# Tuning a nanobody against a DUF2249 domain

The surface covered by this nanobody centred on one helix of a DUF2249 domain-containing protein from Mycobacteriaceae and extended into the neighbouring loop and strand. All structures and outcomes here were computed by a structure prediction model, not measured, and real binding may differ.

Target sequence: MFMTLFDDPHAIDDTDEFDVRQIPKSQRHPMIFARFDALAAGESFVLVNSHDPIHLREEFARDRPGAYEWRYLEGSQSDRLWRIRIVRITEGDLLGLL

Starting nanobody: EVQLVESGGGLVQPGGSLRLSCTASGMILKIADMGWYRQAPGNQRELAATITSSGSTIYADSVKGRFTISRDKNTVYLQMNSLKPEDTAVYYCHLYALVRGVPTRDYWGQGTQVTVSS

Co-folded model of the target and the binder:
């Protein structure tokens, strides 16, 4: 039975949300990368932001190429609510500690 | 298993100071961030201050200039100065960490009451 392996859309789990809306904008990226770098391969968290974090996405593409997956779960400019699942897909981040 | 040992809460007058401490123990491989969240009655839990593995400090706007976070290995300290009644809350030690044999996740202390009242 593979029912436990399905990625359930309503499984946006409160325990894996990282809401940065109350964090000053200039301080968000260091905290987000610290959390990403602590994930094991296959783990993820849901970033909750007030804007589409285009610059953060560009930083991920530049600084962590091939190591992540970026999935928009929700995006509304009018409600100022964006939810993005960021998945760690490689184990190579032990090298990042060096 | 992770244990968080908190201390330093209590009752103070407005304008007073408190120092919170929290020590994390267990099979911790990496701490991404460690700090304090707070929850006043009727409110959602909110960040007060945290410090990242790179040493970056993050403060809520409501506490900047009054609170100072610092870390020494697996112990985090929150110096709270110029306390106001609106700082009254339960303060929870928090860390986001990779622990041996456990998926990376948040860990929470039991909370310590801070009451600022005349």
């Amino acid at each position: 039975m593979f029912m436990t392996l399905f990625d359930d859309p309503h499984a946006i789990d409160d325990t894996d949300e990282f809401d940065v809306r109350q964090i000053p904008k200039s301080q968000r990226h260091p905290m987000i990368f610290a959390r990403f770098d602590a994930l094991a391969a296959g783990e993820s968290f849901v970033l909750v932001n007030s804007h589409d974090p285009i610059h953060l996405r560009e930083e991920f593409a530049r600084d962590r190429p091939g190591a992540y997956e970026w999935r928009y779960l929700e995006g509304s400019q009018s409600d100022r609510l964006w939810r993005i699942r960021i998945v760690r897909i490689t184990e190579g981040d032990l090298l990042g500690l060096l | 298993e992770v244990q968080l040992v908190e201390s330093g809460g209590g009752l103070v007058q407005p304008g007073g100071s408190l120092r919170l401490s929290c020590t994390a123990s267990g099979m911790i491989l990496k701490i991404a961030d460690m700090g304090w969240y707070r929850q006043a009655p009727g409110n959602q839990r909110e960040l007060a201050a945290t410090i990242t593995s790179s040493g970056s400090t993050i403060y809520a706007d409501s506490v900047k200039g009054r609170f100072t976070i610092s870390r020494d290995k697996n112990t985090v300290y929150l110096q709270m100065n110029s306390l106001k009644p609106e700082d009254t809350a339960v303060y929870y030690c928090h860390l986001y960490a990779l622990v041996r044999g456990v998926p990376t996740r948040d860990y929470w202390g039991q909370g310590t009451q801070v009451t600022v009242s005349s």

Residues are numbered sequentially along each chain, without an antibody numbering scheme. Every substitution was made in the nanobody, and each variant was built on the running best and compared with it.

## 1. Arginine in place of Leu98

Leu98, in CDR3, only grazed target Ala38. With arginine there, the binder was predicted to outperform the starting design, and the variant became the running best. Arg98 packed against target Ala40, so its extra length probably helped it reach the loop beyond the helix.

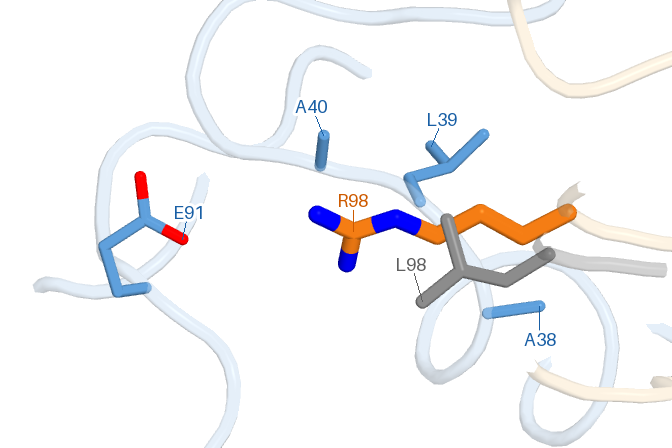
Arginine (orange) in place of Leu98 (gray), with target Ala38, Ala40 and Glu91 in blue. Throughout, dashed lines are the polar contacts of just the one model drawn; the description keeps to bonds found in a majority of the models.

## 2. Asparagine in place of Thr104

Thr104, in CDR3, packed on target Leu39 and hydrogen-bonded to target Glu43 through both backbone and side chain. Introducing asparagine was predicted to weaken binding greatly, and no reliable pose emerged. Asparagine can form hydrogen bonds, but its amide may have had the wrong geometry, and it lacks threonine's methyl group.

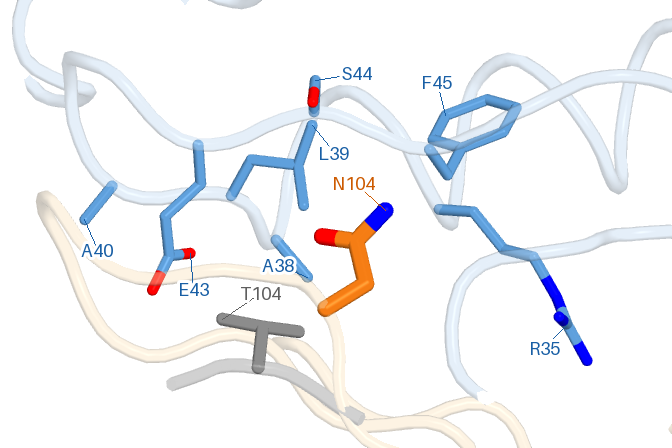
Asparagine in place of Thr104, overlaid on the earlier pose near target Leu39 and Glu43.

## 3. Glutamate in place of Tyr96

Tyr96, in CDR3, lay against target Arg35. The predicted effect of glutamate was a sharp drop in binding, and the model could not place the nanobody with confidence. An acid beside arginine sounds attractive, but this position may have needed a ring's flat face more than a charge.

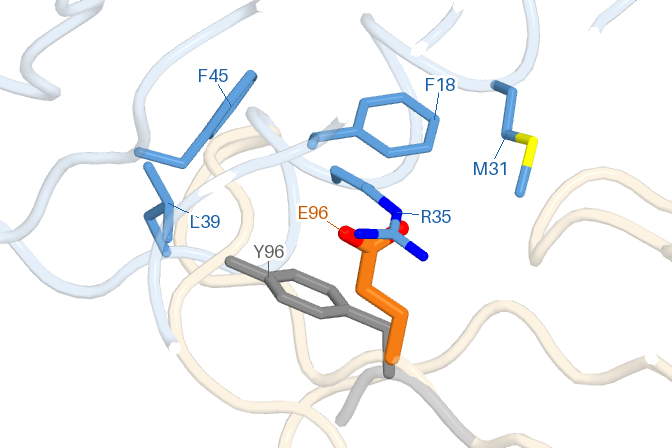
Glutamate in place of Tyr96, overlaid on the earlier pose near target Arg35 and Leu39.

## 4. Glutamine in place of Thr52, tryptophan in place of Tyr96

Thr52, in CDR2, touched target Ala34, while Tyr96 touched target Arg35. This variant was predicted to fall far short of the running best and had no dependable pose. Both replacements were larger and may have crowded the helix, though their effects could not be separated.

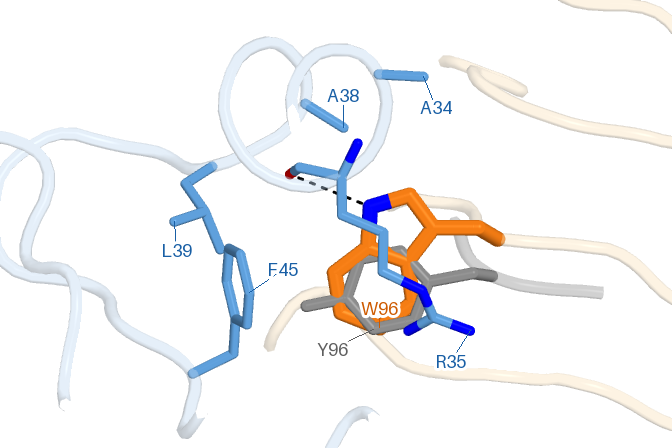
Tryptophan in place of Tyr96, with target Ala34, Arg35 and Leu39.

## 5. Glutamine in place of Asp33

Asp33, in CDR1, formed a salt bridge with target Arg35. With glutamine introduced, binding was expected to weaken severely. The pose became uncertain, plausibly because a neutral amide could not replace the attraction between opposite charges.

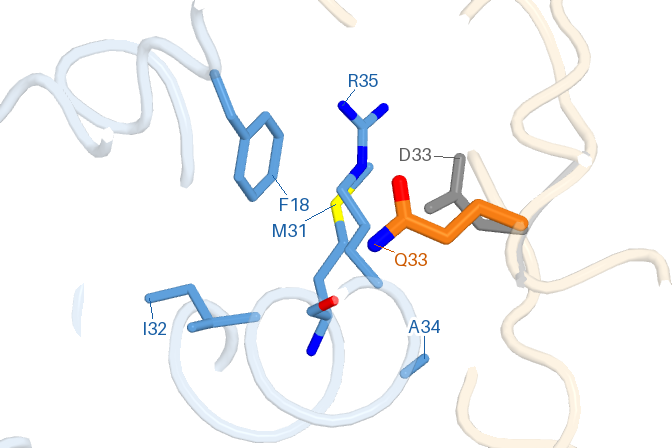
Glutamine in place of Asp33, overlaid on the earlier pose near target Met31 and Arg35.

## 6. Asparagine in place of Asp106

Asp106, in CDR3, also made a salt bridge with target Arg35. Asparagine caused a large fall in predicted binding and left no convincing pose. It is almost the same shape as aspartate, which pointed to the lost charge as the cause.

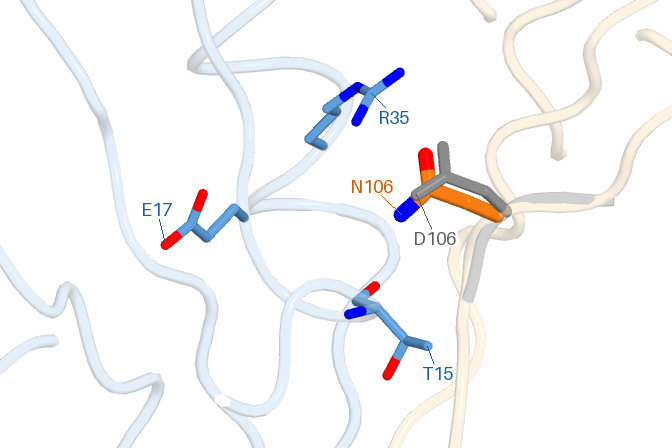
Asparagine in place of Asp106, overlaid on the earlier pose near target Glu17 and Arg35.

## 7. Tryptophan in place of Asp33

Asp33 still held its salt bridge to target Arg35. The tryptophan variant was predicted to do far worse than the running best, with no settled pose. Aromatic rings can stack on arginine, but here a bulky, uncharged one seemed a poor exchange for an ion pair.

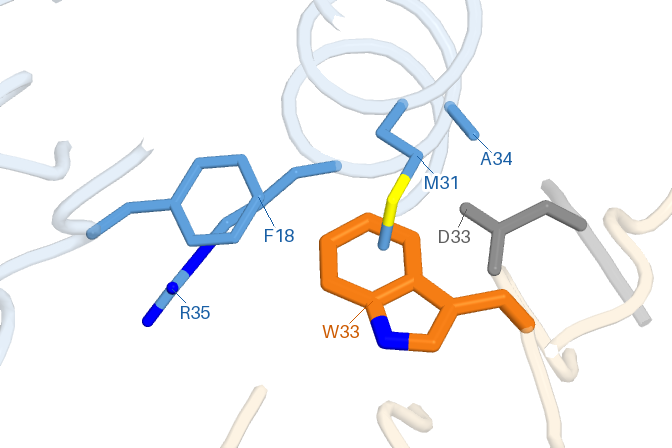
Tryptophan in place of Asp33, with target Phe18, Met31 and Arg35.

## 8. Serine in place of Thr104

Thr104 combined packing on target Leu39 with hydrogen bonds to target Glu43. Putting in serine was predicted to make binding much weaker, and the nanobody's placement became unreliable. Serine keeps the hydroxyl, so the missing methyl probably mattered, either for packing or for holding that hydroxyl in position.

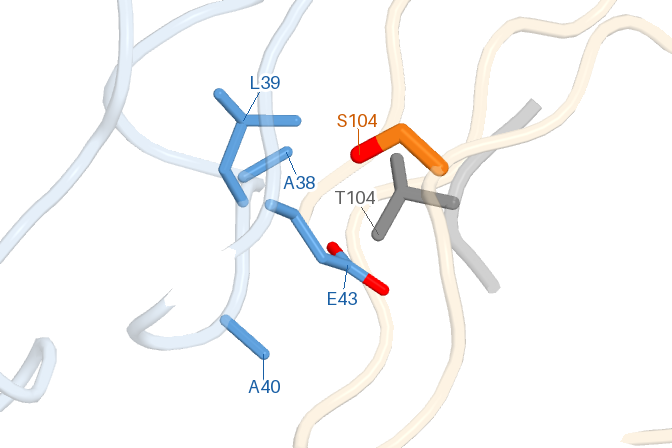
Serine in place of Thr104, overlaid on the earlier pose near target Leu39 and Glu43.

## 9. Glutamate in place of Asp33

Asp33 paired with target Arg35 from a short side chain. The predicted effect of glutamate was to improve binding, and the substitution was carried forward alongside Arg98.

Glu33 kept the salt bridge while the pose shifted, and binder Arg98 gained a salt bridge to target Glu91. Binder Lys30 lost its hydrogen bond to the backbone of target Asp37, and framework Leu47 left target Ile23. The longer acid may have let the nanobody settle more favourably. Glutamine had offered similar length without success, so charge appeared essential.

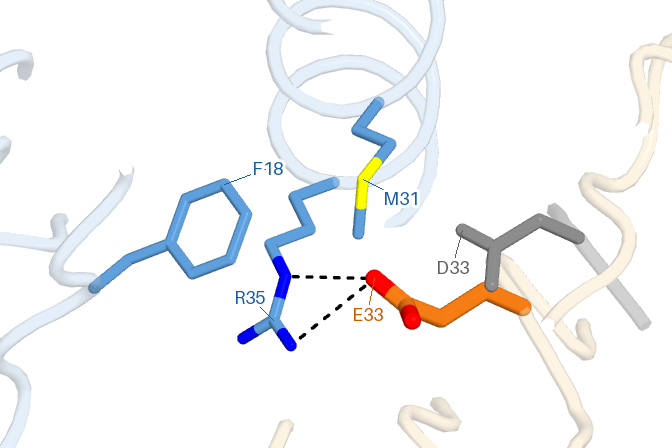
Glutamate in place of Asp33, with target Phe18, Met31 and Arg35.

## 10. Isoleucine in place of Thr52, phenylalanine in place of Tyr96

Thr52 now packed on target Met31 and Ala34, and Tyr96 on target Arg35. The double variant was predicted to beat the running best, and both substitutions were kept.

Ile52 extended its packing to target Pro30, while Phe96 stayed against Arg35. Binder Lys30 regained its bond to the Asp37 backbone and Thr104 picked up target Ala38, although binder Ala32 and Thr50 loosened from the helix. Isoleucine plausibly suited this nonpolar patch, and the tyrosine hydroxyl looked dispensable, but neither change could be credited alone.

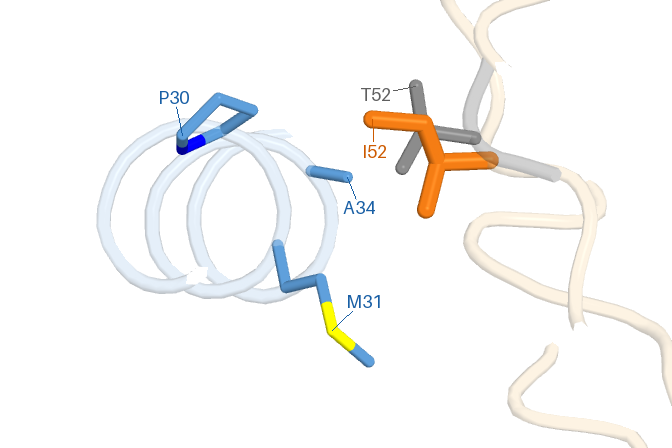
Isoleucine in place of Thr52, with target Pro30, Met31 and Ala34.

## 11. Histidine in place of Arg98

Arg98 rested on target Ala40 and paired with target Glu91. Introducing histidine was expected to weaken binding. The pose moved, and His98 merely brushed target Ala38 and Ala40. Shorter and mostly neutral, it probably could not sustain the salt bridge.

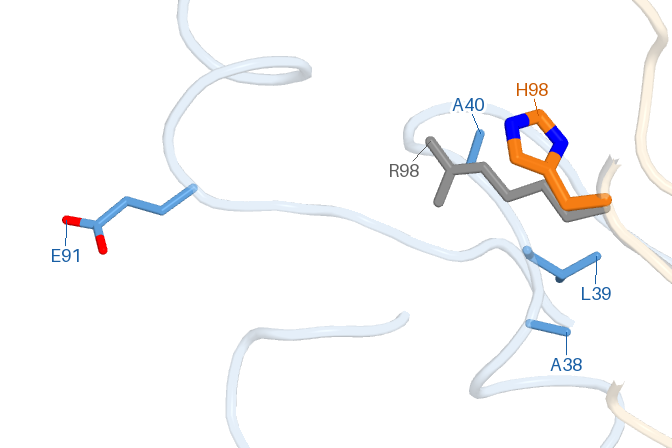
Histidine in place of Arg98, with target Ala38, Ala40 and Glu91.

## 12. Leucine in place of Phe96, asparagine in place of Arg98

Phe96 packed on target Arg35, and Arg98 engaged target Ala40 and Glu91. Together, the substitutions reduced predicted binding steeply.

Leu96 still touched Arg35 in a shifted pose, but Asn98 found no lasting partner. Binder Glu33 lost its salt bridge, while Lys30 and Ile52 came off target Ala38 and Met31, respectively. Removing both the ring and the long positive side chain seemed to unsettle the wider interface.

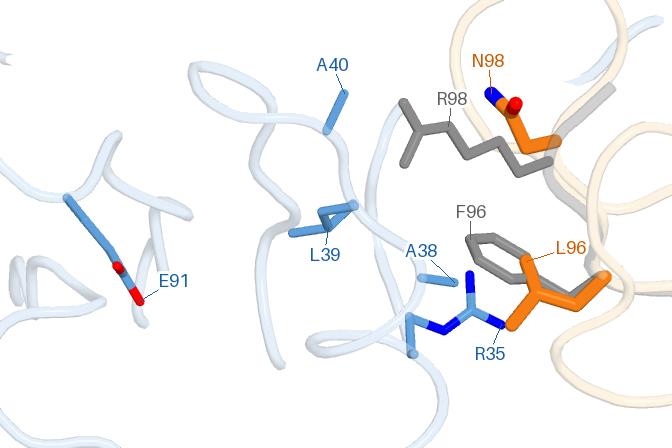
Leucine in place of Phe96 and asparagine in place of Arg98, with target Arg35, Ala40 and Glu91.

## 13. Threonine in place of Ile58, tryptophan in place of Phe96

Ile58, in CDR2, packed on target Gln27 and Met31, and Phe96 on target Arg35. This variant was predicted to underperform the running best.

As the pose shifted, Thr58 added packing on target Pro24 and a hydrogen bond to Gln27. Trp96 added target Leu39 and a bond to the Arg35 backbone. Binder Ser56 also bonded to Gln27 and Thr50 returned to Met31, but Lys30 lost target Asp37 and Ala38. With so much gained, the contacts did not readily explain the decline.

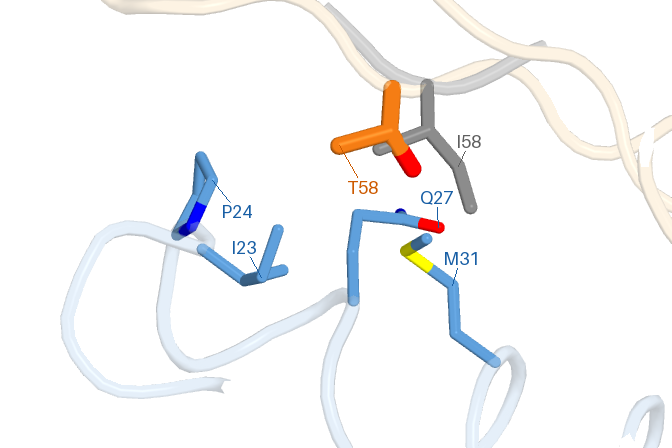
Threonine in place of Ile58, with target Pro24, Gln27 and Met31.

## 14. Glutamine in place of Phe96

Phe96 presented its ring to target Arg35. With glutamine there, binding was predicted to weaken drastically, and no trustworthy pose remained. Like glutamate earlier, this flexible, polar side chain probably made a poor stand-in for an aromatic surface.

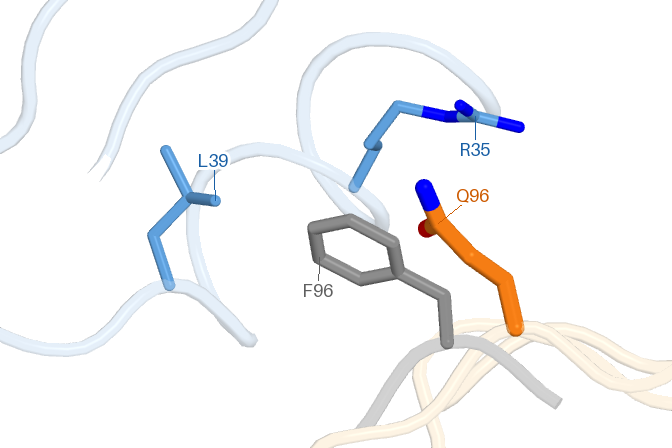
Glutamine in place of Phe96, with target Arg35 and Leu39.

## 15. Isoleucine in place of Phe96, lysine in place of Arg98

Phe96 contacted target Arg35, while Arg98 reached target Ala40 and Glu91. The predicted effect of the pair was a heavy loss of binding, with the pose left in doubt. Keeping hydrophobicity and positive charge was not enough, suggesting that shape mattered at one or both positions.

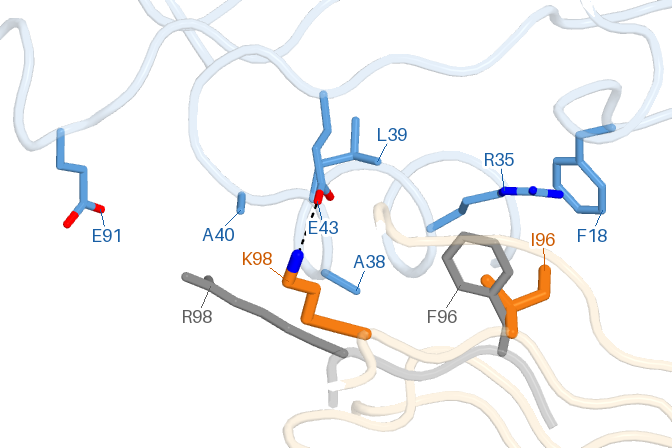
Isoleucine in place of Phe96 and lysine in place of Arg98, with target Arg35, Ala40 and Glu91.

## 16. Tyrosine in place of Ala32

Ala32, in CDR1, lightly touched target Ala34, Arg35 and Ala38. The tyrosine variant was predicted to trail the running best by a wide margin.

Tyr32 packed on Ala38, but the pose moved. Binder Lys30 traded target Asp37 and Ala38 for target Leu97, Ile52 lost target Pro30, and Arg98 gained a salt bridge to target Glu43. The ring probably needed more room than the helix allowed.

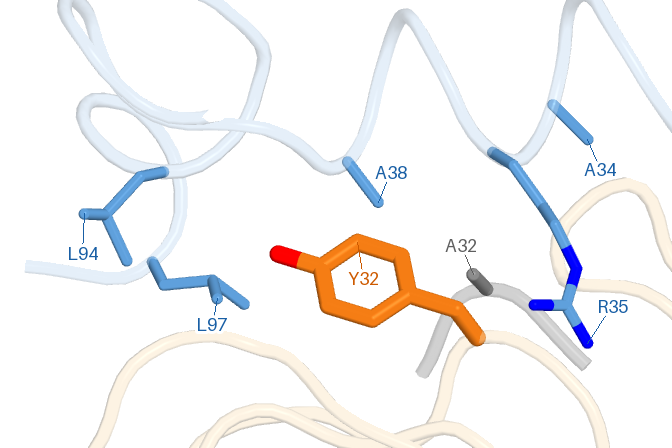
Tyrosine in place of Ala32, with target Ala34, Arg35, Ala38 and Leu97.

## 17. Asparagine in place of Ala32

Ala32 made only glancing contact with the target helix. Introducing asparagine was predicted to weaken binding greatly, and the model found no firm placement. Even a modest enlargement seemed too much, so alanine's light contact may have reflected a tight space.

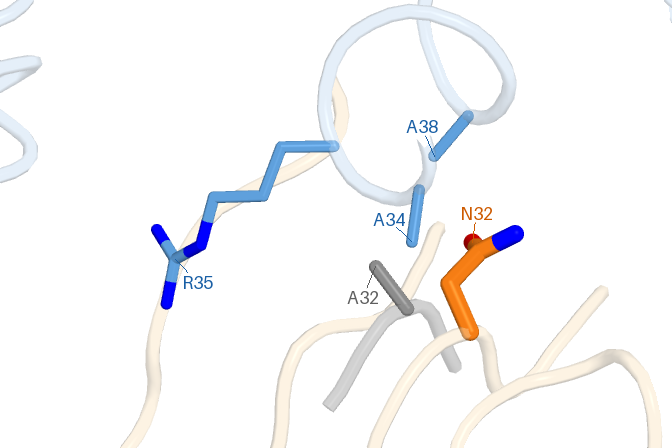
Asparagine in place of Ala32, with target Ala34, Arg35 and Ala38.

## 18. Leucine in place of Lys30, lysine in place of Ser53

Lys30, in CDR1, bonded to the backbone of target Asp37 and packed on Ala38, while Ser53, in CDR2, skimmed target Ala34. The pair made essentially no difference to predicted binding, and the running best was retained.

In a shifted pose, Leu30 kept the Ala38 packing without the hydrogen bond, and Lys53 just reached target Leu94. That bond therefore seemed expendable, although one substitution could have offset the other.

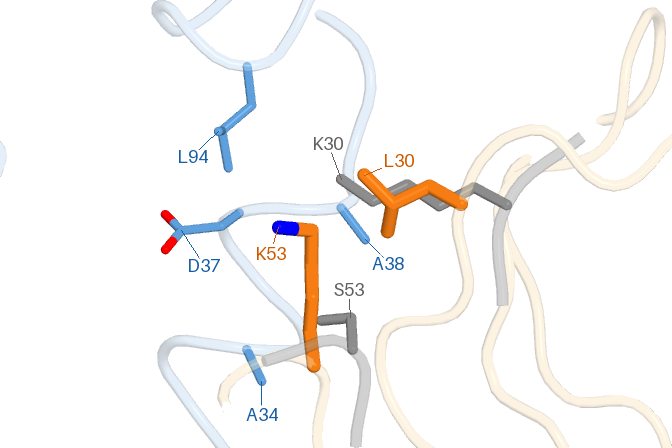
Leucine in place of Lys30 and lysine in place of Ser53, with target Asp37, Ala38 and Leu94.

## 19. Aspartate in place of Phe96, histidine in place of Arg105

Phe96 packed on target Arg35, whereas Arg105, in CDR3, had no consistent target contact. This variant was predicted to perform far below the running best and gave no credible pose. Losing the ring was the likelier cause, given the earlier glutamate and glutamine results, but a contribution from His105 could not be excluded.

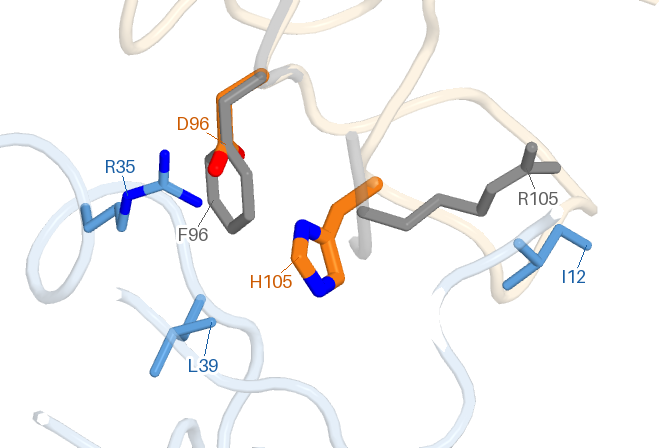
Aspartate in place of Phe96 and histidine in place of Arg105, overlaid on the earlier pose near target Arg35 and Leu39.

## What this target wants

The best design overall was variant 10, carrying Glu33, Ile52, Phe96 and Arg98. It was predicted to bind far better than the starting nanobody, with a confidently modelled interface.

Final nanobody: EVQLVESGGGLVQPGGSLRLSCTASGMILKIAEMGWYRQAPGNQRELAATIISSGSTIYADSVKGRFTISRDKNTVYLQMNSLKPEDTAVYYCHLFARVRGVPTRDYWGQGTQVTVSS

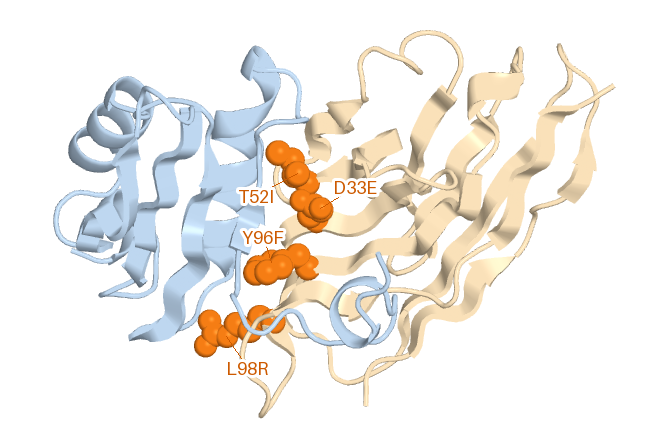
The final complex, with the target in pale blue, the nanobody in pale orange and the substituted side chains as orange spheres.

Above all, the predictions favoured surrounding target Arg35 with acids at binder positions 33 and 106 and an aromatic ring at 96. Glutamate did best at 33 and aspartate held 106. Phenylalanine or tyrosine suited 96, while tryptophan appeared only in double variants that fared worse.

Around that centre, they favoured binder Thr104 against target Leu39 and Glu43, and Arg98 reaching target Ala40 and Glu91. The best design also covered target Met31 and its neighbours with isoleucines at 52 and 58, though neither was tested alone. Binder positions 30 and 53 looked more tolerant.

The predictions argued against neutralising either acid, giving up the ring at 96, shortening Arg98, enlarging Ala32 or replacing Thr104 even with serine. Extra contacts were no guarantee of a better prediction, since some variants gained them and still fell behind.